Side-chain swaps in a minibinder against a lipoprotein

The target was a lipoprotein, or possibly one domain of it: MVMNTLLRSVLVAALLMAGCARDVGEEFVGKWVDVTSEKNMLSIEHNGESFIIRDTRPELFGNGVKTRNYPALLTEGVLQVSNGVGTVNYAIDEATGKLSTGDTEYRRVK

The starting binder was this 66-residue sequence: SELAVVKQQIEVLEQLLYYLMSKAAKNGGRLPPEEEKIFREAWATGQRLGARKKRLEAEEAARNNN

Here is the predicted structure of the unmutated complex.
Amino acid sequence: MVMNTLLRSVLVAALLMAGCARDVGEEFVGKWVDVTSEKNMLSIEHNGESFIIRDTRPELFGNGVKTRNYPALLTEGVLQVSNGVGTVNYAIDEATGKLSTGDTEYRRVK
Amino acid sequence: SELAVVKQQIEVLEQLLYYLMSKAAKNGGRLPPEEEKIFREAWATGQRLGARKKRLEAEEAARNNN
């Protein structure tokens, strides 16, 4: 019956949507490197229902590296972080696959 | 403690300096004159704080006989 087939299709679509809910924001997860400075790296990880961005850069007034951890909130496909100088939005450019803040572009590292 | 305050001051300066460096990189290595002044002053301050941090860490290590 046409109605039973349509109902089954809706139920299958609903199950697929429920399965994808666990992958929200997964496209951000991983390691990223600044395309203009390979010493500047991000590691983006799940943090419960949200994310954490680990920004690793060389110390400016020493010889080591420093990692800063920024809690991030996913809102409509954008990770938002407040830092000491403002709010940074991390978005993936679908055409290039790069992660961008508007000021800095990162490429995925595998 | 003084060491903790110095560390926090360095943290703020580094975040500011990295922001200004990123902005300059997008503009051919240039900043508006007012931001260039801020950069130079922040860098000089950071160098002094870095030296102070190193001294305070050495003093702390000496007190702990490490």

All structures and effects on binding described here came from computational prediction, not from laboratory measurement.

The first mutant, p.Glu11Asp/p.Gly46Ser, was predicted to bind the target far less tightly. In the starting design, binder Glu11 on the first helix formed salt bridges with target Lys66 and Arg68, while binder Gly46 on the second helix grazed target Phe61. The mutant could not be placed reliably on the target, and neither swap could be singled out. The starting design remained the reference, the best design so far.

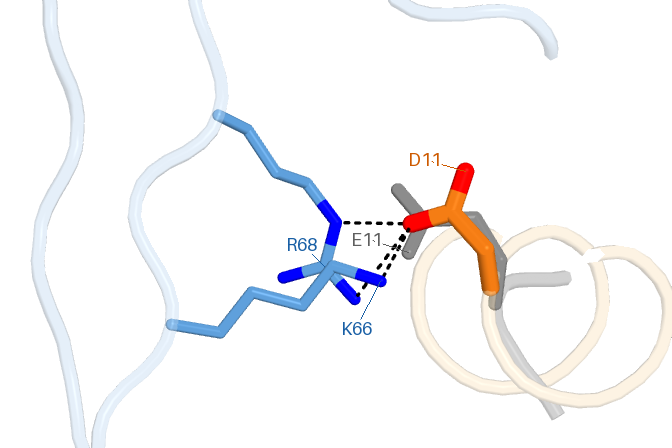
The p.Glu11Asp swap, with the old side chain in gray, the new one in orange, and target Lys66 and Arg68 in blue. Dashes in these pictures mark polar contacts in a single prediction; the text goes by what most predictions agree on, which may be fewer bonds.

Introducing p.Glu14Leu/p.Gln15Leu/p.Ala42Val gave a steep decline in predicted binding. Binder Glu14 had lain against target Leu60 and Phe61, hydrogen-bonded to the Leu60 backbone and paired with Arg68, whereas binder Gln15 and Ala42 hardly reached the target. Leucine cannot make glutamate's polar bonds, which may explain why no convincing complex emerged, though the other swaps could have contributed.

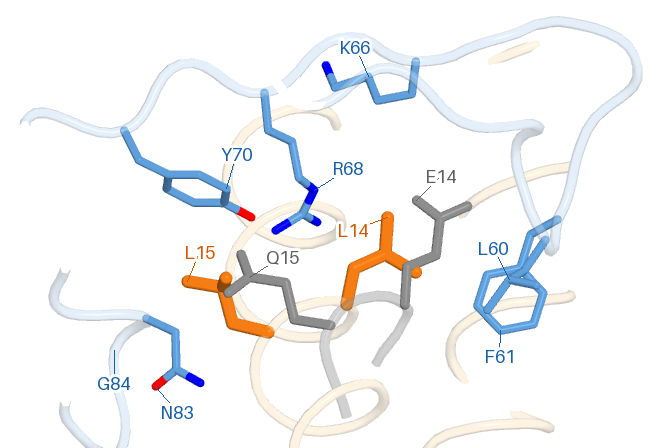
The p.Glu14Leu/p.Gln15Leu swaps near target Leu60, Phe61, Arg68 and Tyr70.

For p.Glu14Asp, the computed consequence for complex formation was a loss. Aspartate keeps the negative charge but is one methylene shorter, and the binder's placement became uncertain. This suggested that position 14 needed reach as well as charge to engage both the target's Leu60 backbone and Arg68.

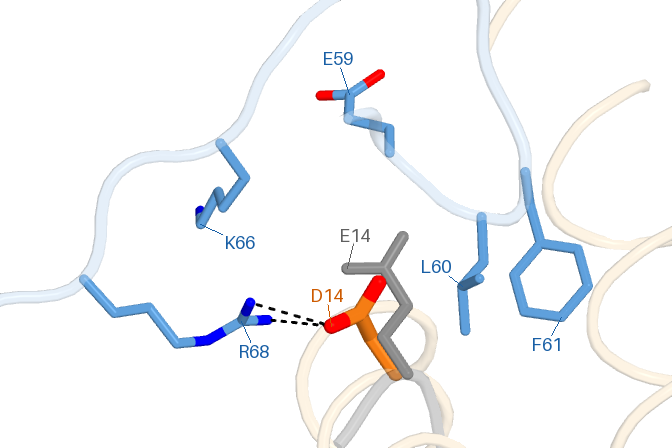
The p.Glu14Asp swap beside target Glu59, Leu60, Phe61 and Arg68.

With p.Glu11Asp/p.Ser22Gly/p.Thr45Ala, the binder was expected to hold the target more tightly, and this became the reference. Binder Asp11 kept the salt bridge to target Arg68 but not to Lys66. Binder Gly22 gave up serine's hydrogen bonds to target Asp103 and Thr104, and position 45 had no lasting contact before or after. These contacts did not explain the gain. Since Asp11 was tolerated here, p.Gly46Ser became the likelier culprit in the first mutant.

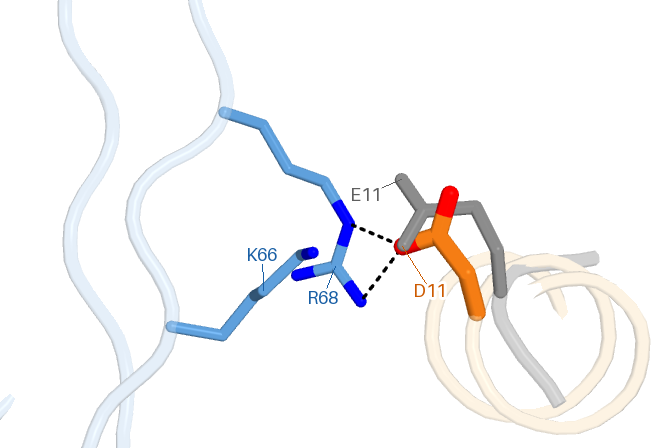
The p.Glu11Asp swap with target Lys66 and Arg68.

Making p.Asp11His/p.Gln15Arg/p.Lys53Tyr brought a large drop in modelled binding. Binder Asp11 had paired with target Arg68 and Gln15 had rested against it, while Lys53 had no regular partner. Removing an acid and adding a positive charge beside that arginine plausibly spoiled the charge match, but there was no dependable complex to inspect.

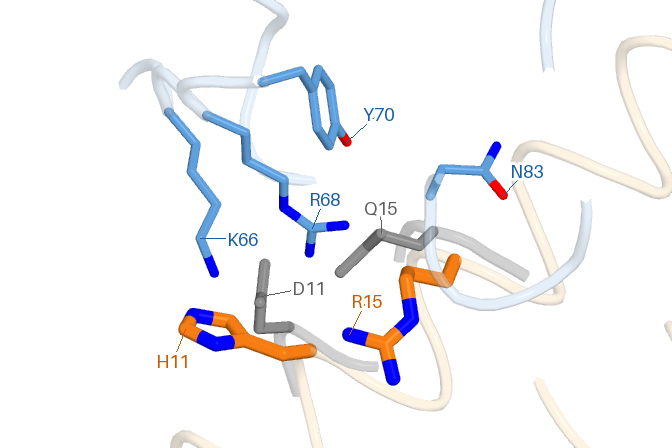
The p.Asp11His/p.Gln15Arg swaps near target Lys66, Arg68, Tyr70 and Asn83.

Next came p.Asp11Gln/p.Gln47Phe, and its predicted effect on complex formation was a heavy loss. Neutral glutamine could not replace binder Asp11's salt bridge to target Arg68, and phenylalanine added bulk where binder Gln47 had met target Phe61. Either could have left the binder without a clear placement.

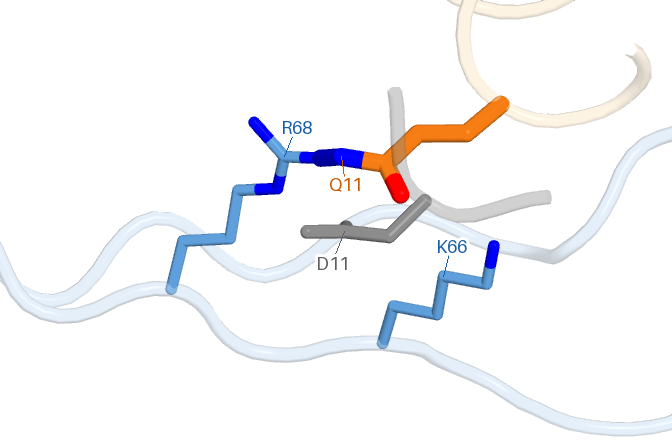
The p.Asp11Gln swap beside target Lys66 and Arg68.

The p.Tyr18Phe/p.Ala51Pro mutant was predicted to bind more tightly and took over as the reference. Binder Phe18 still lay against target Arg57 and Leu60, so tyrosine's hydrogen bond to the Pro58 backbone appeared dispensable. Binder position 51 remained without a steady partner. Elsewhere, binder Ile10 met target Phe61, binder Tyr19 met target Gly86, and binder Lys26 hydrogen-bonded to the target's Thr101 backbone. Proline can bend a helix and might have adjusted the fit, but neither swap was tested alone.

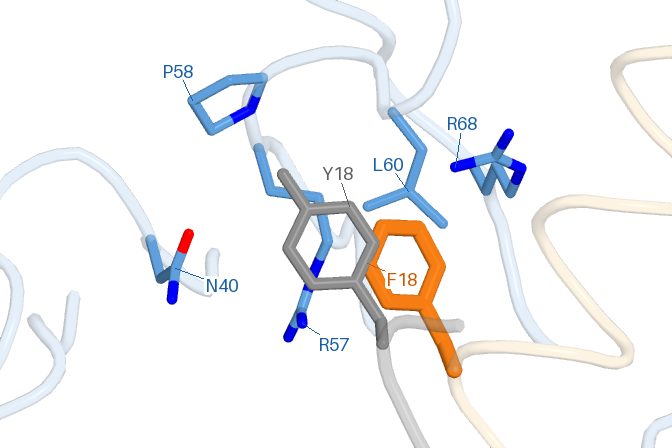
The p.Tyr18Phe swap among target Arg57, Pro58 and Leu60.

Introducing p.Glu14Asn produced a sharp decline in computed binding. In the reference, binder Glu14 nestled against target Glu59, Leu60 and Phe61, hydrogen-bonded to the Leu60 and Phe61 backbone, and paired with Arg68. Asparagine, both shorter and uncharged, yielded no trustworthy complex, consistent with a need for length and charge together.

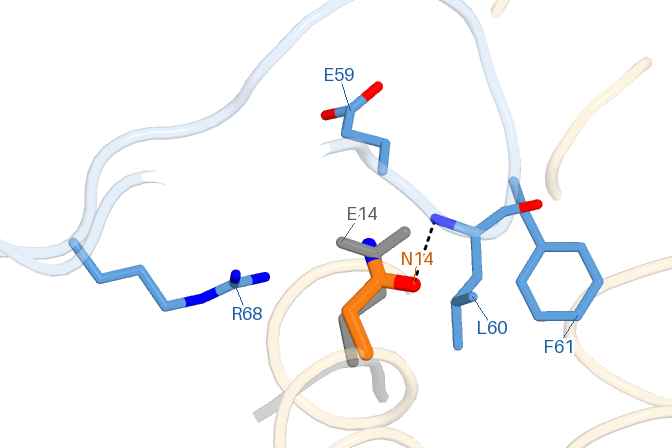
The p.Glu14Asn swap with target Glu59, Leu60, Phe61 and Arg68.

For p.Met21Glu/p.Ala25His, the modelled consequence was a loss in binding. Binder Met21 had leaned on target Leu60, and glutamate lost that contact, while binder His25 touched target Asp103 as alanine had. Trading a greasy side chain for a charged one beside leucine seemed the likelier cause.

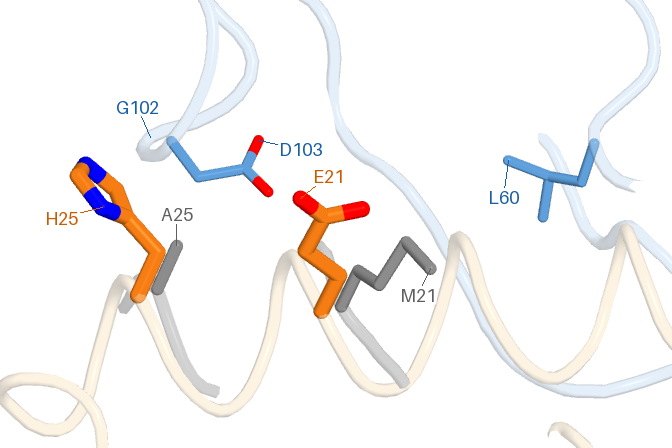
The p.Met21Glu/p.Ala25His swaps near target Leu60, Gly102 and Asp103.

With p.Ile10Val/p.Gly46Leu, the binder was expected to hold on far less tightly. Binder Ile10 had pressed against target Phe61, and Gly46 had just brushed it. Valine may have fallen short of the ring, or leucine may have crowded it. The complex was too uncertain to tell, though crowding would also fit the earlier serine at position 46.

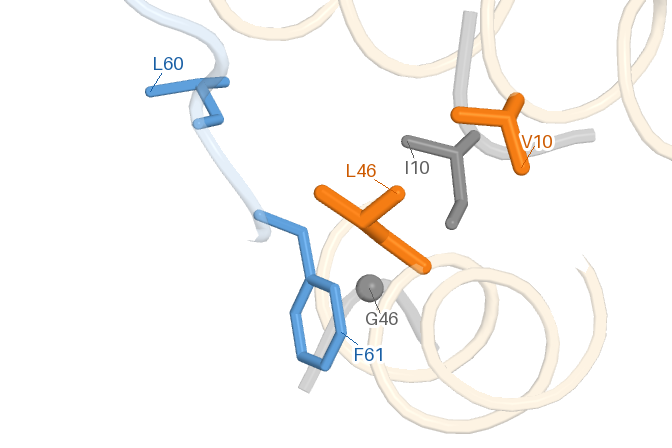
The p.Ile10Val/p.Gly46Leu swaps beside target Leu60 and Phe61.

Making p.Tyr19Phe gave an improvement in predicted binding and a new reference. Binder Tyr19 had rested on target Val85 and Gly86, and phenylalanine kept both while also reaching Val88. Removing the hydroxyl was the only change, and it probably let the ring settle better onto this nonpolar patch.

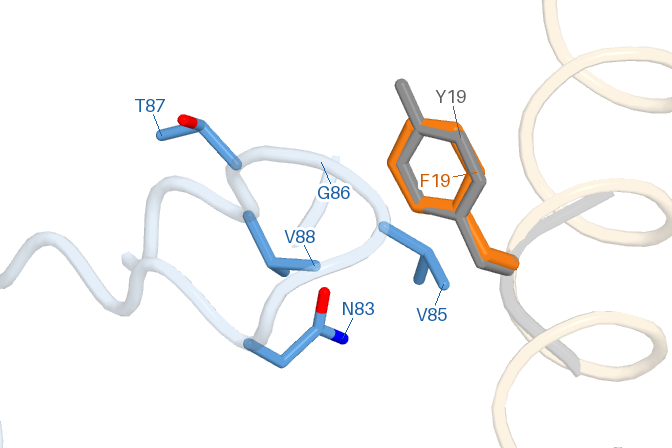
The p.Tyr19Phe swap with target Val85, Gly86 and Val88.

Then came p.Glu14Ile/p.Phe18Ser/p.Phe19Leu, whose computed effect on complex formation was a large loss. The binder gave up Glu14's polar bonds, the ring against target Arg57 and Leu60, and the ring against target Val85, Gly86 and Val88. No credible arrangement emerged, and the blame could not be divided among the swaps.

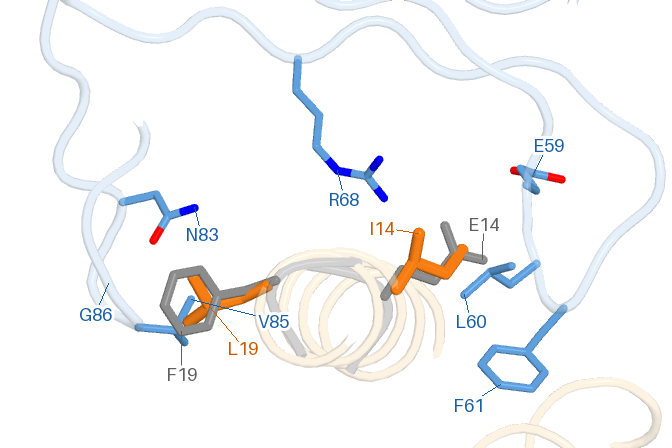
The p.Glu14Ile/p.Phe19Leu swaps, overlaid on the reference's pose, near target Leu60, Phe61, Arg68 and Val85.

The p.Phe18Gly/p.Trp43Tyr mutant was predicted to bind much less tightly. Binder Gly18 lost touch with target Arg57 and Leu60, and binder Tyr43 reached only Phe61 where tryptophan had also covered Leu60. Binder Ile10 and Glu14 lost contacts with the same target loop, and a new salt bridge from binder Asp11 to target Lys66 did not compensate. Both swaps took packing away from Leu60, which likely loosened the grip on the loop.

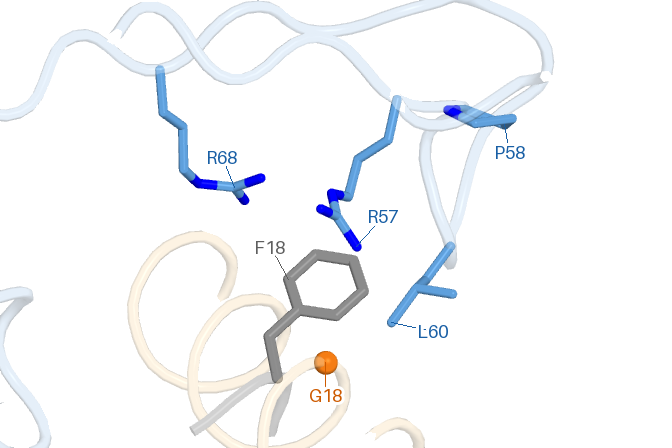
The p.Phe18Gly swap beside target Arg57, Pro58 and Leu60.

Introducing p.Phe18Arg/p.Gly46Ala led to a steep fall in modelled binding. Arginine put a positive charge where binder Phe18 had met target Arg57, and alanine added a methyl group close to target Phe61. Repulsion and crowding were both plausible, but without a well-defined complex neither could be confirmed.

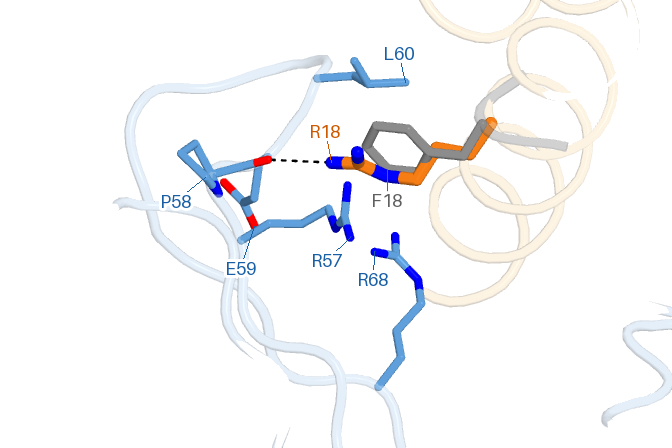
The p.Phe18Arg swap near target Arg57, Glu59, Leu60 and Arg68.

For p.Lys26Arg/p.Lys53Arg, the predicted consequence for complex formation was a gain, and both swaps joined the reference. Binder Arg26 stayed against target Gly102 and Asp103, exchanging a hydrogen bond to the Thr101 backbone for a salt bridge with Asp103. Binder Arg53 kept the salt bridge that lysine had by then formed with target Glu59 and added a hydrogen bond to the Phe61 backbone. Arginine's broad tip, rich in hydrogen-bond donors, may have helped at either site.

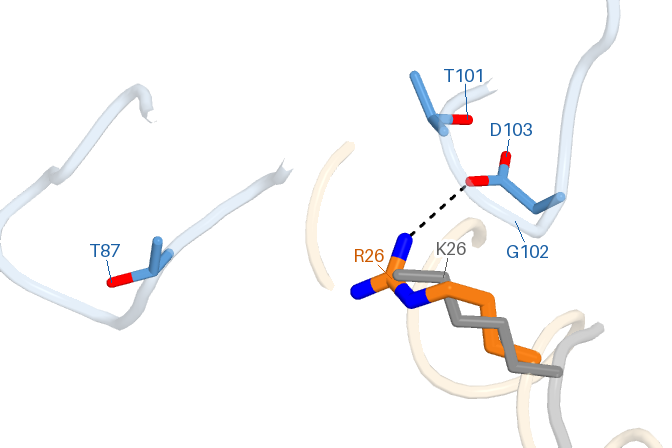
The p.Lys26Arg swap with target Thr101, Gly102 and Asp103.

With p.Phe18Trp/p.Ile38Thr, the binder was expected to hold the target far less tightly. Binder Trp18 still met target Arg57 and Leu60, but binder Ile10 lost target Phe61, Phe19 lost target Val88, and Arg26 lost its salt bridge to target Asp103. The larger ring may have nudged the first helix out of place. Binder position 38 had no consistent target contact, although threonine there could have disturbed the fold.

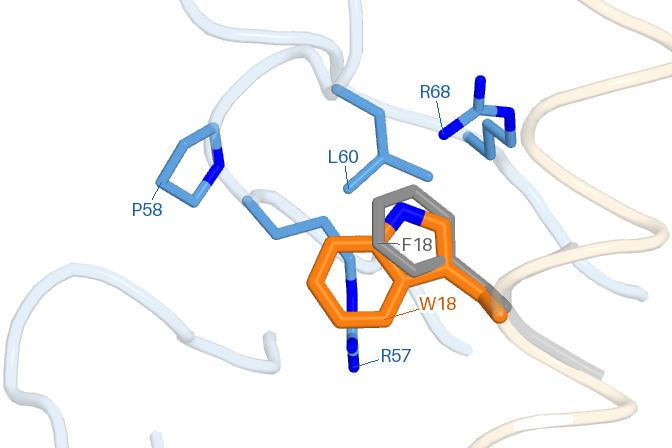
The p.Phe18Trp swap among target Arg57, Pro58, Leu60 and Arg68.

The best design overall carried p.Glu11Asp/p.Tyr18Phe/p.Tyr19Phe/p.Ser22Gly/p.Lys26Arg/p.Thr45Ala/p.Ala51Pro/p.Lys53Arg. Its interface was modelled with confidence, and it was predicted to bind far better than the start.

Its sequence was: SELAVVKQQIDVLEQLLFFLMGKAARNGGRLPPEEEKIFREAWAAGQRLGPRRKRLEAEEAARNNN

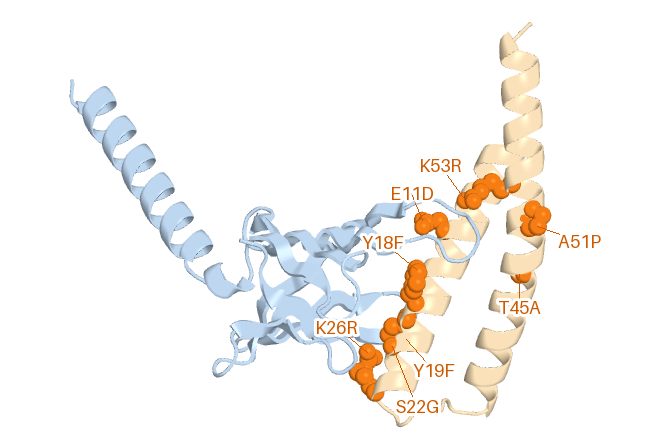
The final complex, with the target in pale blue, the binder in pale orange, and side chains that differ from the start as orange spheres.

Taken together, the predictions favored a binder that surrounded the target's Leu60 and Phe61 with nonpolar side chains, here Ile10, Leu17, Phe18, Met21 and Trp43, while Glu14 bonded to that loop's backbone and to target Arg68. Phenylalanine featured in the best designs at binder position 18 and beat tyrosine at 19, facing target Val85 and Val88. Around this core they favored complementary charges: an acid at binder position 11 for target Arg68, and arginines at 26 and 53 for target Asp103 and Glu59.

The clearest thing to avoid was replacing binder Glu14, even with aspartate or asparagine. On the less direct evidence of combined swaps, the predictions also disfavored removing the binder's acid at 11, putting a small, charged or oversized residue at 18, placing an acid at 21, shrinking Trp43, or adding a side chain at Gly46, where target Phe61 seemed to need the room.